Client: The target is bacterial small ribosomal subunit protein bS16: MAVKLRLKRVGARNTPAYRIVATDGRNPRDGRPKEELGTYEPLSKNEPNFSINLERAEYWLSVGAQPSDTVRSFIRKARRASKAADA

The starting antibody Fv, numbered sequentially along each chain, is: VH: EVQLVESGGGLVKPGGSLRLSCAASGFTVRRNTMHWVRQTPEKRLEWVATIEAESGETYFPDSVKGRFTISRDNAKNSLYLQMNSLRAEDTAVYYCARGKPLVVGMEHHPITVWGQGTTVTVSS VL: DIVMTQTPLSLSVTPGQPASISCKSSQRLPEIYGFINLNWYLQKPGQSPQLLIYYVKYRRSGVPDRFSGSGSGTDFTLKISRVEAEDVGVYYCMQMTQDPFTFGGGTKVEIK

Here is the predicted structure of the unmutated complex.
Amino acid sequence: MAVKLRLKRVGARNTPAYRIVATDGRNPRDGRPKEELGTYEPLSKNEPNFSINLERAEYWLSVGAQPSDTVRSFIRKARRASKAADA
Amino acid sequence: EVQLVESGGGLVKPGGSLRLSCAASGFTVRRNTMHWVRQTPEKRLEWVATIEAESGETYFPDSVKGRFTISRDNAKNSLYLQMNSLRAEDTAVYYCARGKPLVVGMEHHPITVWGQGTTVTVSS
Amino acid sequence: DIVMTQTPLSLSVTPGQPASISCKSSQRLPEIYGFINLNWYLQKPGQSPQLLIYYVKYRRSGVPDRFSGSGSGTDFTLKISRVEAEDVGVYYCMQMTQDPFTFGGGTKVEIK
């Protein structure tokens, strides 16, 4: 099963906003992901400007899902935050 | 292994004071948002206090605001609840609790770990 | 303050049968960054509460897939597809969308 972890655009032309999704790579036009994992607002001044459910992202990775470069970066940041909280 | 162990509960008269302690192991208290939650004799759960990770900002419901104080001792990896001007309605089992950021980027985190609880009885 | 109302107050279930617990909030729980901060806890007899479901529908690691959560707005539901003896206890919903954080009144689940 070719599951991808990627951004799905939901924002207006001048107000970019994304959902972080696990989706079947064969049906990108469906617009219905297998799971929504979080959000990304690149123009937001909030720190961080994304949200991600790390526990669910790790599950999808464990079953072979392939993250985009951007989503991989978010997962690495979330892993560091989780590790720091557990330290 | 993550563990929270409360102590300091007991019997106290109305108007009295009591200080609860929570010893944490398996994680650093300062790096985590921590809570106190109480369970009344009627088995209702009530949020009582929060201290935010890092910043140490504190929050309370109106029912205990001005009477209760939450603090932490980072060297002892411990959380405290100072309860003053106690009332009969403060009678409860008090739980120490950890809020872990299961979804990174969110303002408020689910409570993921609870201690065993310590019993406070406020009675004449 | 957001009042959380659970129904039923108690539930007696034949082993292997489904159970459903409702949690209604006194006002809409907003979706913030794609998530509604509504969580479900189980307190087994003699134990502290434990997290089952977070942000409406996500199972905590180690929670069996017979547990599921759903809902939006003011209406939230916890379902157990086949109740087992180890599922006995009191179930609580909790909102953390705004302070003060509040719990539902609890639903006691028993095996008949």

Consultant: Every structure and every change in binding discussed here is predicted, not measured.

Client: Which better describes the H:K100Y variant in the predictions: a stronger binder than the start, or a weaker one?

Consultant: A much stronger one, as modelled. H: and L: mark the binder's heavy and light chains; target residues have no prefix. H:Lys100, in CDR-H3, forms a salt bridge with Asp86. Tyrosine hydrogen-bonds to that aspartate instead and lies against both it and Ala85, so a ring with a polar tip seems to suit this helix end. Elsewhere, L:Phe35 gains contact with Ser51 and H:Phe27 leaves Asp86. This variant becomes the parent, the design that further changes build on.

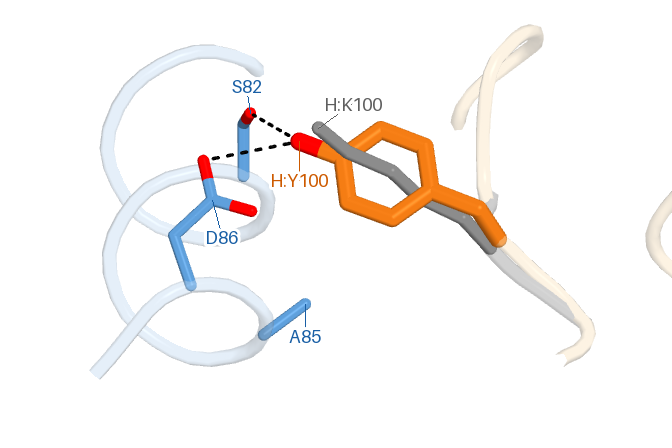
H:K100Y beside Ser82, Ala85 and Asp86, with the old side chain gray, the new one orange and target residues blue. Dashes in these pictures mark polar contacts in a single prediction; the discussion ignores those that don't recur across predictions.

Client: Would L:Y33R be expected to strengthen the grip?

Consultant: Yes, predicted binding strengthens. Either residue at this CDR-L1 position makes backbone hydrogen bonds with Thr39 and Ser51. Tyrosine also bonds to Asn46, whereas arginine reaches the backbone of Pro48 and Phe50. Its guanidinium group probably suits the carbonyl oxygens there. The parent now includes this change too.

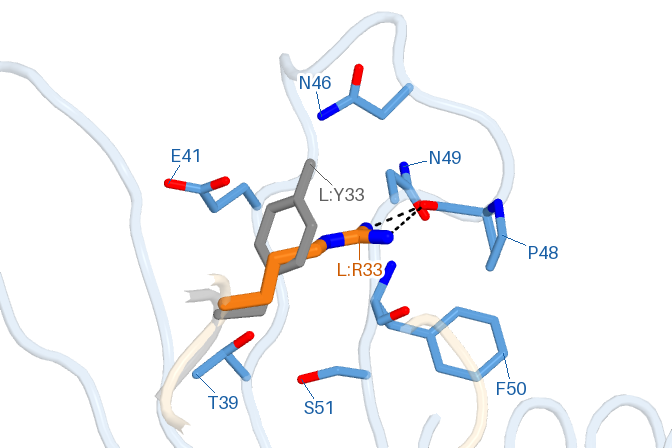
L:Y33R with Thr39, Asn46, Pro48, Phe50 and Ser51.

Client: How do H:T28L and L:Y58L together affect the computed favourability of binding?

Consultant: It drops sharply in the prediction. H:Thr28, in CDR-H1, hydrogen-bonds to the backbone of Ala87, while leucine merely rests against that residue. In CDR-L2, L:Tyr58 lies against Glu35 and bonds to the Glu36 backbone; leucine only grazes Asn53. L:Tyr54 also loses its packing against Glu55. Both sites give up polar contacts, and either could be responsible.

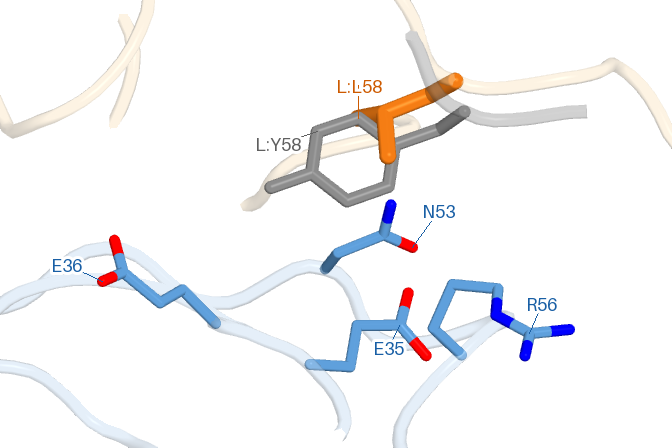
L:Y58L with Glu35, Glu36, Asn53 and Arg56.

Client: Should I prioritize L:Y54Q when choosing which binders to make?

Consultant: No, predicted binding falls steeply. Although L:Tyr54 is a framework residue, it both hydrogen-bonds to and presses against Asn53 and Glu55. Glutamine hardly reaches Glu55, and the backbone bonds from H:Leu102 to Leu54 and from L:Ser61 to Glu55 disappear. The ring may hold this whole stretch in position.

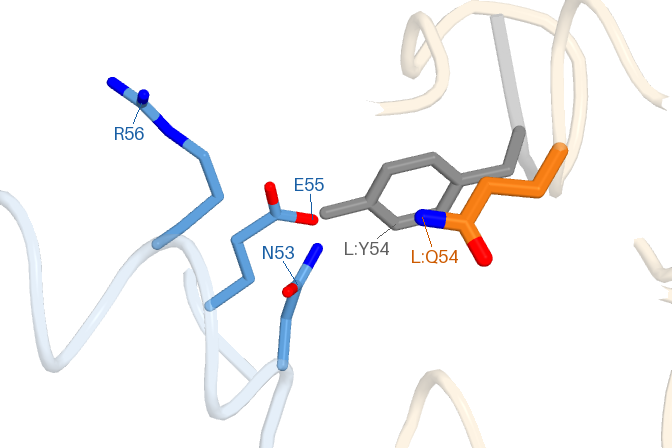
L:Y54Q beside Asn53, Glu55 and Arg56.

Client: Is the H:G105K variant predicted to be a stronger binder?

Consultant: No, it is modelled as weaker. H:Gly105, in CDR-H3, only skims Pro48, Phe50 and Ser51. Lysine settles against Pro48, and L:Arg33 against Ser51, but the salt bridge between L:Glu31 and Arg19 is lost. The added bulk may shift the neighbouring loops at a cost greater than the new packing repays.

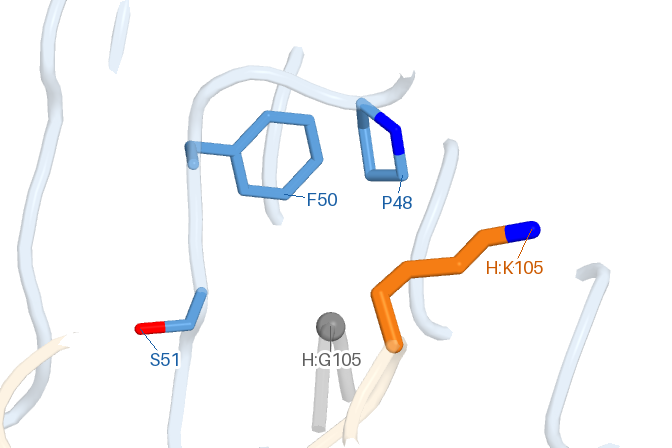
H:G105K near Pro48, Phe50 and Ser51.

Client: Is H:L102H modelled as stronger than the parent, or weaker?

Consultant: Far weaker, by prediction. This CDR-H3 residue keeps its main-chain hydrogen bond with Leu54, but Glu55 loses its packing with L:Tyr54 and its salt bridge with L:Arg60. The polar imidazole plausibly disturbs an arrangement around Glu55 that leucine accommodates.

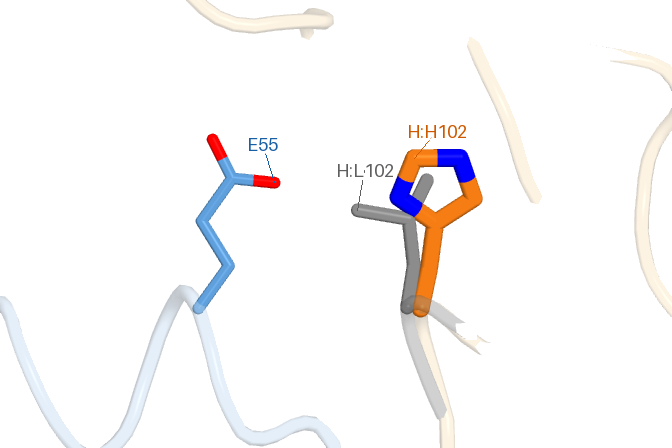
H:L102H next to Glu55.

Client: Would L:R33V tighten the modelled grip?

Consultant: No, it is predicted to loosen it. Valine retains the backbone bonds with Thr39 and Ser51 and nestles against Ser51, but its side chain cannot hydrogen-bond to Pro48 or Phe50. Arginine's polar reach appears worth more than that packing.

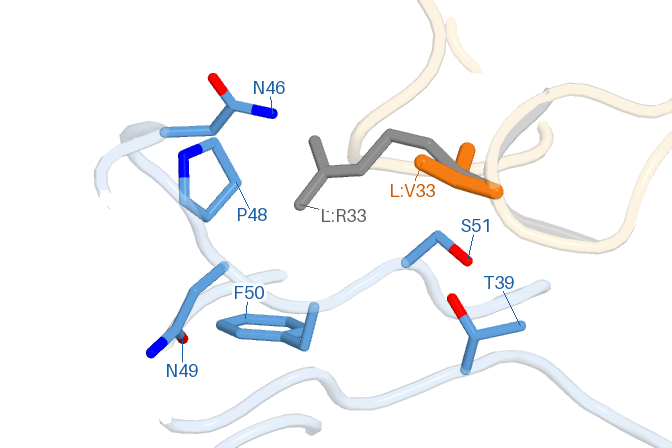
L:R33V among Thr39, Pro48, Phe50 and Ser51.

Client: What happens to the computed favourability of binding with H:R31K plus L:R33Y?

Consultant: It is predicted to go down. H:Arg31, in CDR-H1, leans on Ala84, whereas lysine only brushes Ala84 and Ala85. Restoring L:Tyr33 trades the bonds to Pro48 and Phe50 for bonding to Asn46. Tyrosine already trails arginine in the direct comparison, so it could explain the decline; the lysine's share is unknown.

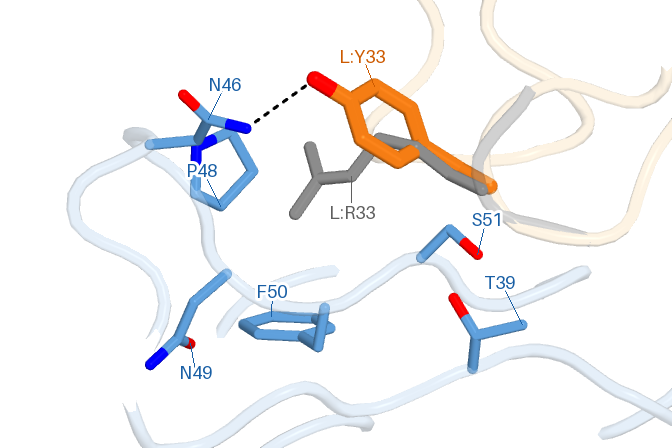
L:R33Y with Asn46, Pro48, Phe50 and Ser51.

Client: Does L:R60Y with L:D99Y deserve priority?

Consultant: No, expected binding falls. L:Arg60, in CDR-L2, lies against Glu55 and pairs with its charge, while tyrosine makes only glancing contact with Asn53. Position L:99, in CDR-L3, has no lasting target contact with either residue. Also lost are the H:Leu102 bond to Leu54, H:Val103 packing against Ile52 and the L:Glu31 bridge to Arg19. Removing the arginine is the likelier cause, though it is not isolated.

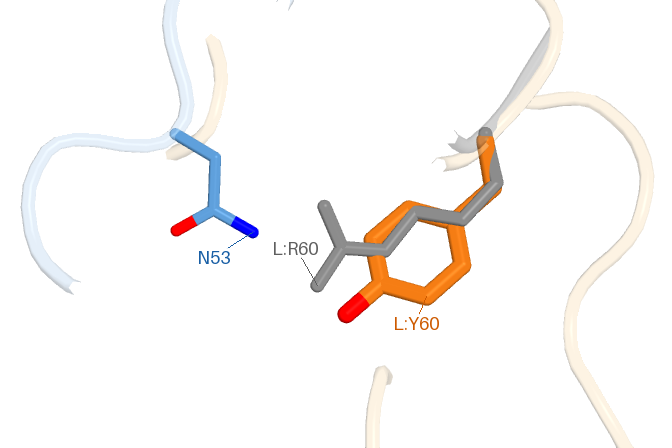
L:R60Y near Asn53, with the old binder laid onto the new pose.

Client: Do H:F27Y and L:R33I make a stronger predicted binder?

Consultant: No, a much weaker one, as computed. Either ring at H:27, in CDR-H1, sits at the fringe of Ala85, Asp86 and Ala87. Isoleucine at L:33 behaves like valine, keeping its backbone bonds and touching Ser51 but losing the bonds to Pro48 and Phe50. L:Ser61 gains packing against Glu55. The lost bonds probably contribute, but the contacts do not explain the size of the drop.

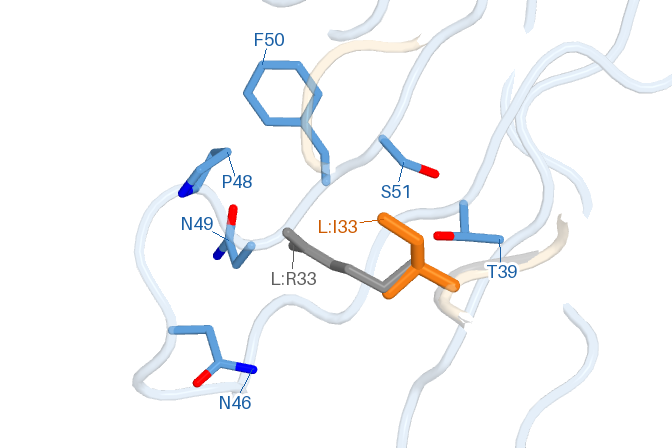
L:R33I among Thr39, Pro48, Phe50 and Ser51.

Client: Which way does the prediction go for H:V104Q, stronger or weaker?

Consultant: Toward weaker predicted binding. H:Val104, in CDR-H3, pairs its backbone with that of Ile52 and touches Ala78. Glutamine keeps both interactions and adds packing against Ile52. Those neighbours are nonpolar, so the likely cost is taking an amide out of water without giving it a partner.

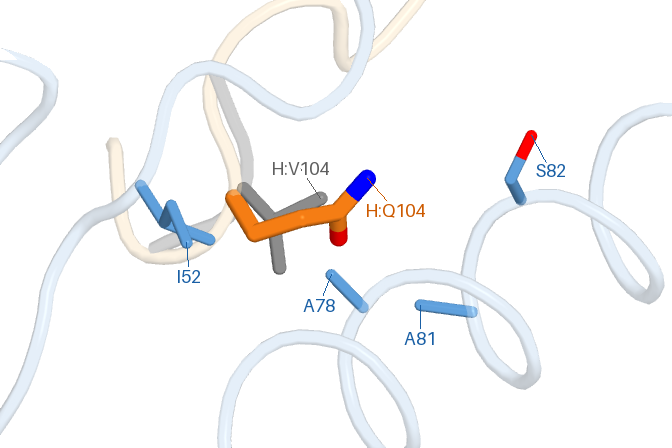
H:V104Q with Ile52, Ala78, Ala81 and Ser82.

Client: Would L:S61D strengthen the predicted hold on the target?

Consultant: No, computed binding stays roughly where it is. The backbone bond from this CDR-L2 position to Glu55 survives. Aspartate adds packing against Glu55 but brings a like charge close, and the effects may cancel. The parent keeps serine.

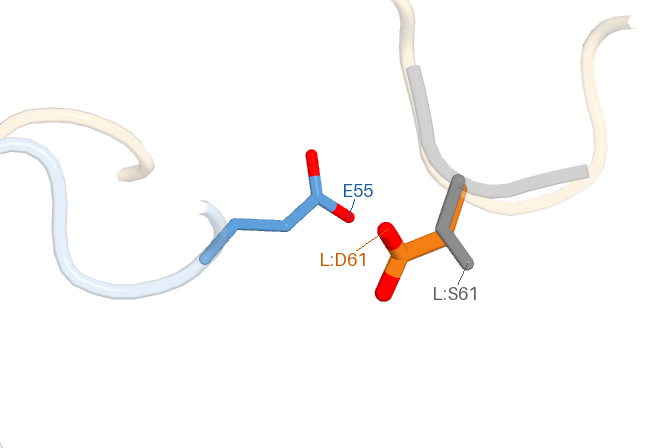
L:S61D next to Glu55.

Client: How does the modelled favourability of binding respond to H:R31L with L:R33L?

Consultant: It is predicted to fall a long way. H:Leu31 still rests on Ala84. L:Leu33 keeps the backbone bonds and contacts Glu41 and Ser51, and L:Gly34 gains a backbone bond with Thr39. Once again, however, the bonds to Pro48 and Phe50 go. Hydrophobic contact seems a poor substitute, although losing the charge at H:31 may also matter.

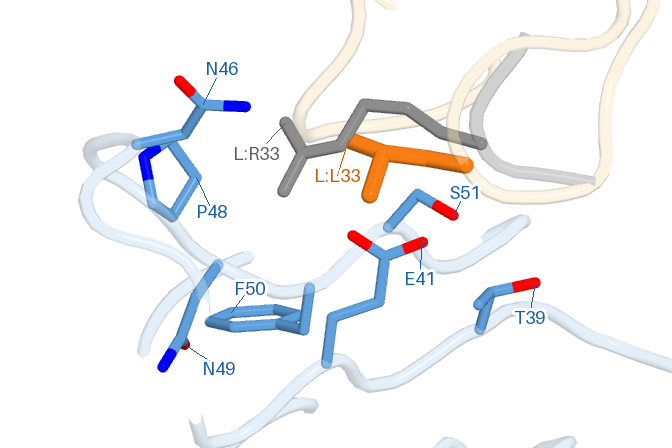
L:R33L with Thr39, Glu41, Pro48, Phe50 and Ser51.

Client: Should H:M106N be high on my list?

Consultant: No, move it down; predicted binding declines. Methionine and asparagine at this CDR-H3 position both scarcely meet Ser51, so direct contacts explain little. H:Val103 does lose its packing against Ile52, which suggests that methionine helps support the loop's shape.

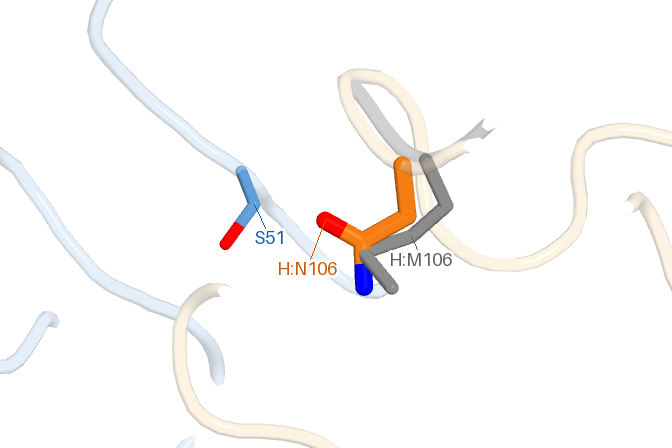
H:M106N near Ser51.

Client: Is the variant with L:E31S and L:F35L expected to bind more strongly?

Consultant: No, it is expected to bind more weakly. In CDR-L1, L:Glu31 forms the salt bridge with Arg19 and L:Phe35 covers Gly38 and Asn53. Neither smaller replacement stays in touch with the target, and L:Arg33 loses its backbone bond with Ser51. New packing of L:Tyr58 against Asn53 and L:Ser61 against Glu55 apparently fails to compensate. The charge, the ring or both could matter.

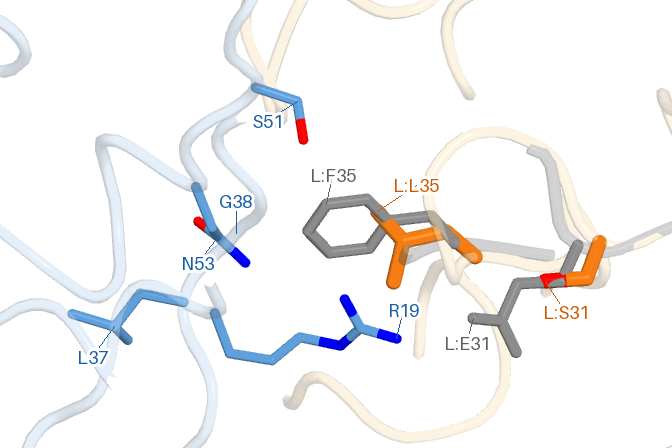
L:F35L and L:E31S with Arg19, Leu37, Gly38, Ser51 and Asn53.

Client: Which better describes L:T97D with L:D99Y in the predictions: stronger than the parent, or weaker?

Consultant: Stronger, as modelled. Neither CDR-L3 position holds a persistent contact with the target before or after, so the contacts do not explain the gain. An indirect effect on loop shape is possible. L:D99Y also appears in the unfavourable pairing with L:R60Y, and neither change here can be credited alone. Both join the parent.

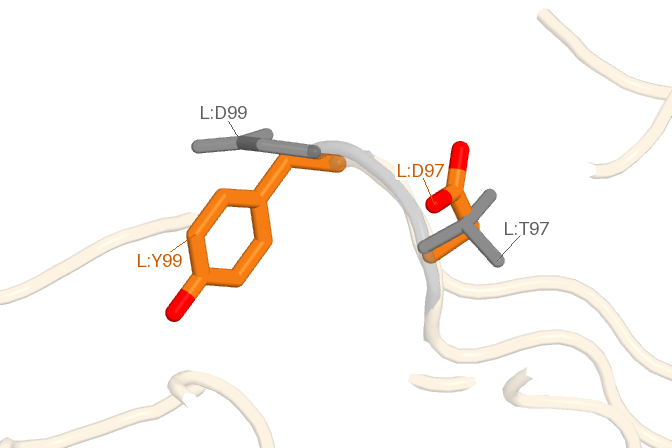
L:T97D and L:D99Y, with no target residue close enough to be drawn.

Client: Would H:R98F with L:R60Y improve the computed grip?

Consultant: No, the predicted grip weakens greatly. H:Arg98, in CDR-H3, bonds to the Ala85 backbone and forms a salt bridge with Asp86; phenylalanine keeps no stable contact. L:Tyr60 gives up the bridge to Glu55. H:Thr28 loses its backbone pairing with Ala87, H:Tyr100 its bond to Asp86 and H:Val104 its contact with Ala81. H:Arg31 gains packing against Ala85 and Ala87, and H:Pro101 against Ser82, but that seems small compensation for removing the positive partners of acidic residues.

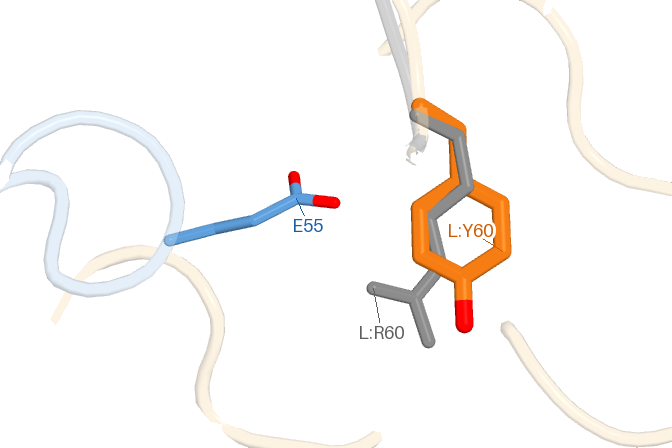
L:R60Y beside Glu55.

Client: How is the predicted favourability of binding affected by H:E107K with H:H109Y?

Consultant: It is essentially unaffected in the model. Neither CDR-H3 position engages the target consistently, before or after, which may be why even a charge reversal is tolerated in this pair. L:Phe35 loses its contact with Ser51 at no evident net cost. The parent stays as it is.

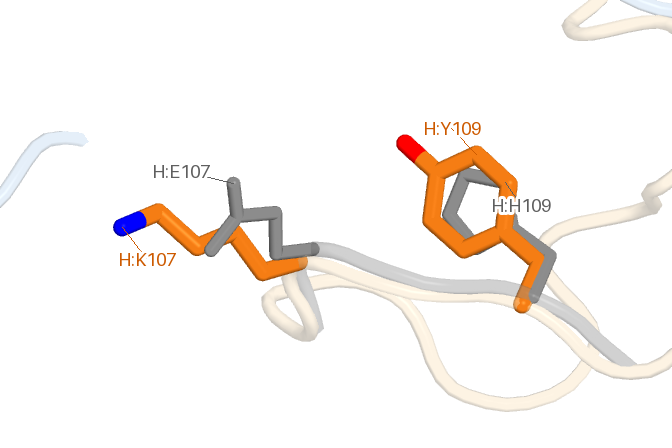
H:E107K and H:H109Y, with no target residue near enough to show.

Client: Which design comes out best overall?

Consultant: The one carrying H:K100Y, L:Y33R, L:T97D and L:D99Y. It is predicted to bind far better than the start, and its interface is modelled with confidence. Its sequence is: VH: EVQLVESGGGLVKPGGSLRLSCAASGFTVRRNTMHWVRQTPEKRLEWVATIEAESGETYFPDSVKGRFTISRDNAKNSLYLQMNSLRAEDTAVYYCARGYPLVVGMEHHPITVWGQGTTVTVSS VL: DIVMTQTPLSLSVTPGQPASISCKSSQRLPEIRGFINLNWYLQKPGQSPQLLIYYVKYRRSGVPDRFSGSGSGTDFTLKISRVEAEDVGVYYCMQMDQYPFTFGGGTKVEIK

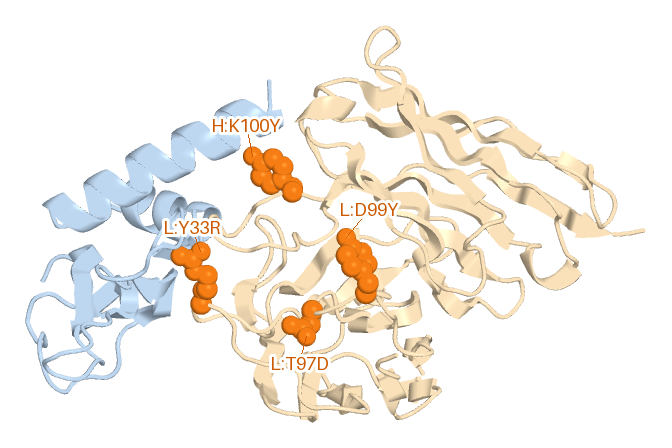
The whole final complex, with the target pale blue, the binder pale orange and the side chains changed by H:K100Y, L:Y33R, L:T97D and L:D99Y as orange spheres.

Client: So what does this target want from a binder?

Consultant: At its C-terminal end, Ala85 to Ala87, the predictions favour tyrosine over lysine at H:100, offering packing as well as a hydrogen bond. H:Arg98 supplies the charge partner for Asp86, and the polar H:Thr28 and H:Asn32 bond to the target's backbone.

Along Ile52 to Leu54, they favour the aliphatic H:Leu102 and H:Val104, which pair backbone to backbone with the target while H:Val103 packs between them. Around Asn53 and Glu55, they favour the ring and hydroxyl of L:Tyr54. For the backbone of Pro48 and Phe50, they favour a long hydrogen-bond donor, arginine, at L:33.

They also support keeping the charges of L:Arg60 and L:Glu31, facing Glu55 and Arg19, and the rings of L:Phe35 and L:Tyr58. That evidence, like the evidence for H:Thr28 and H:Arg98, comes only from paired changes. L:Asp97 and L:Tyr99 are favoured together, for reasons that remain unclear.

The predictions argue against aliphatic residues at L:33, histidine at H:102, glutamine at H:104 or L:54, lysine in place of H:Gly105 and asparagine in place of H:Met106. Across these variants, they favour matching each patch's chemistry over simply adding contact.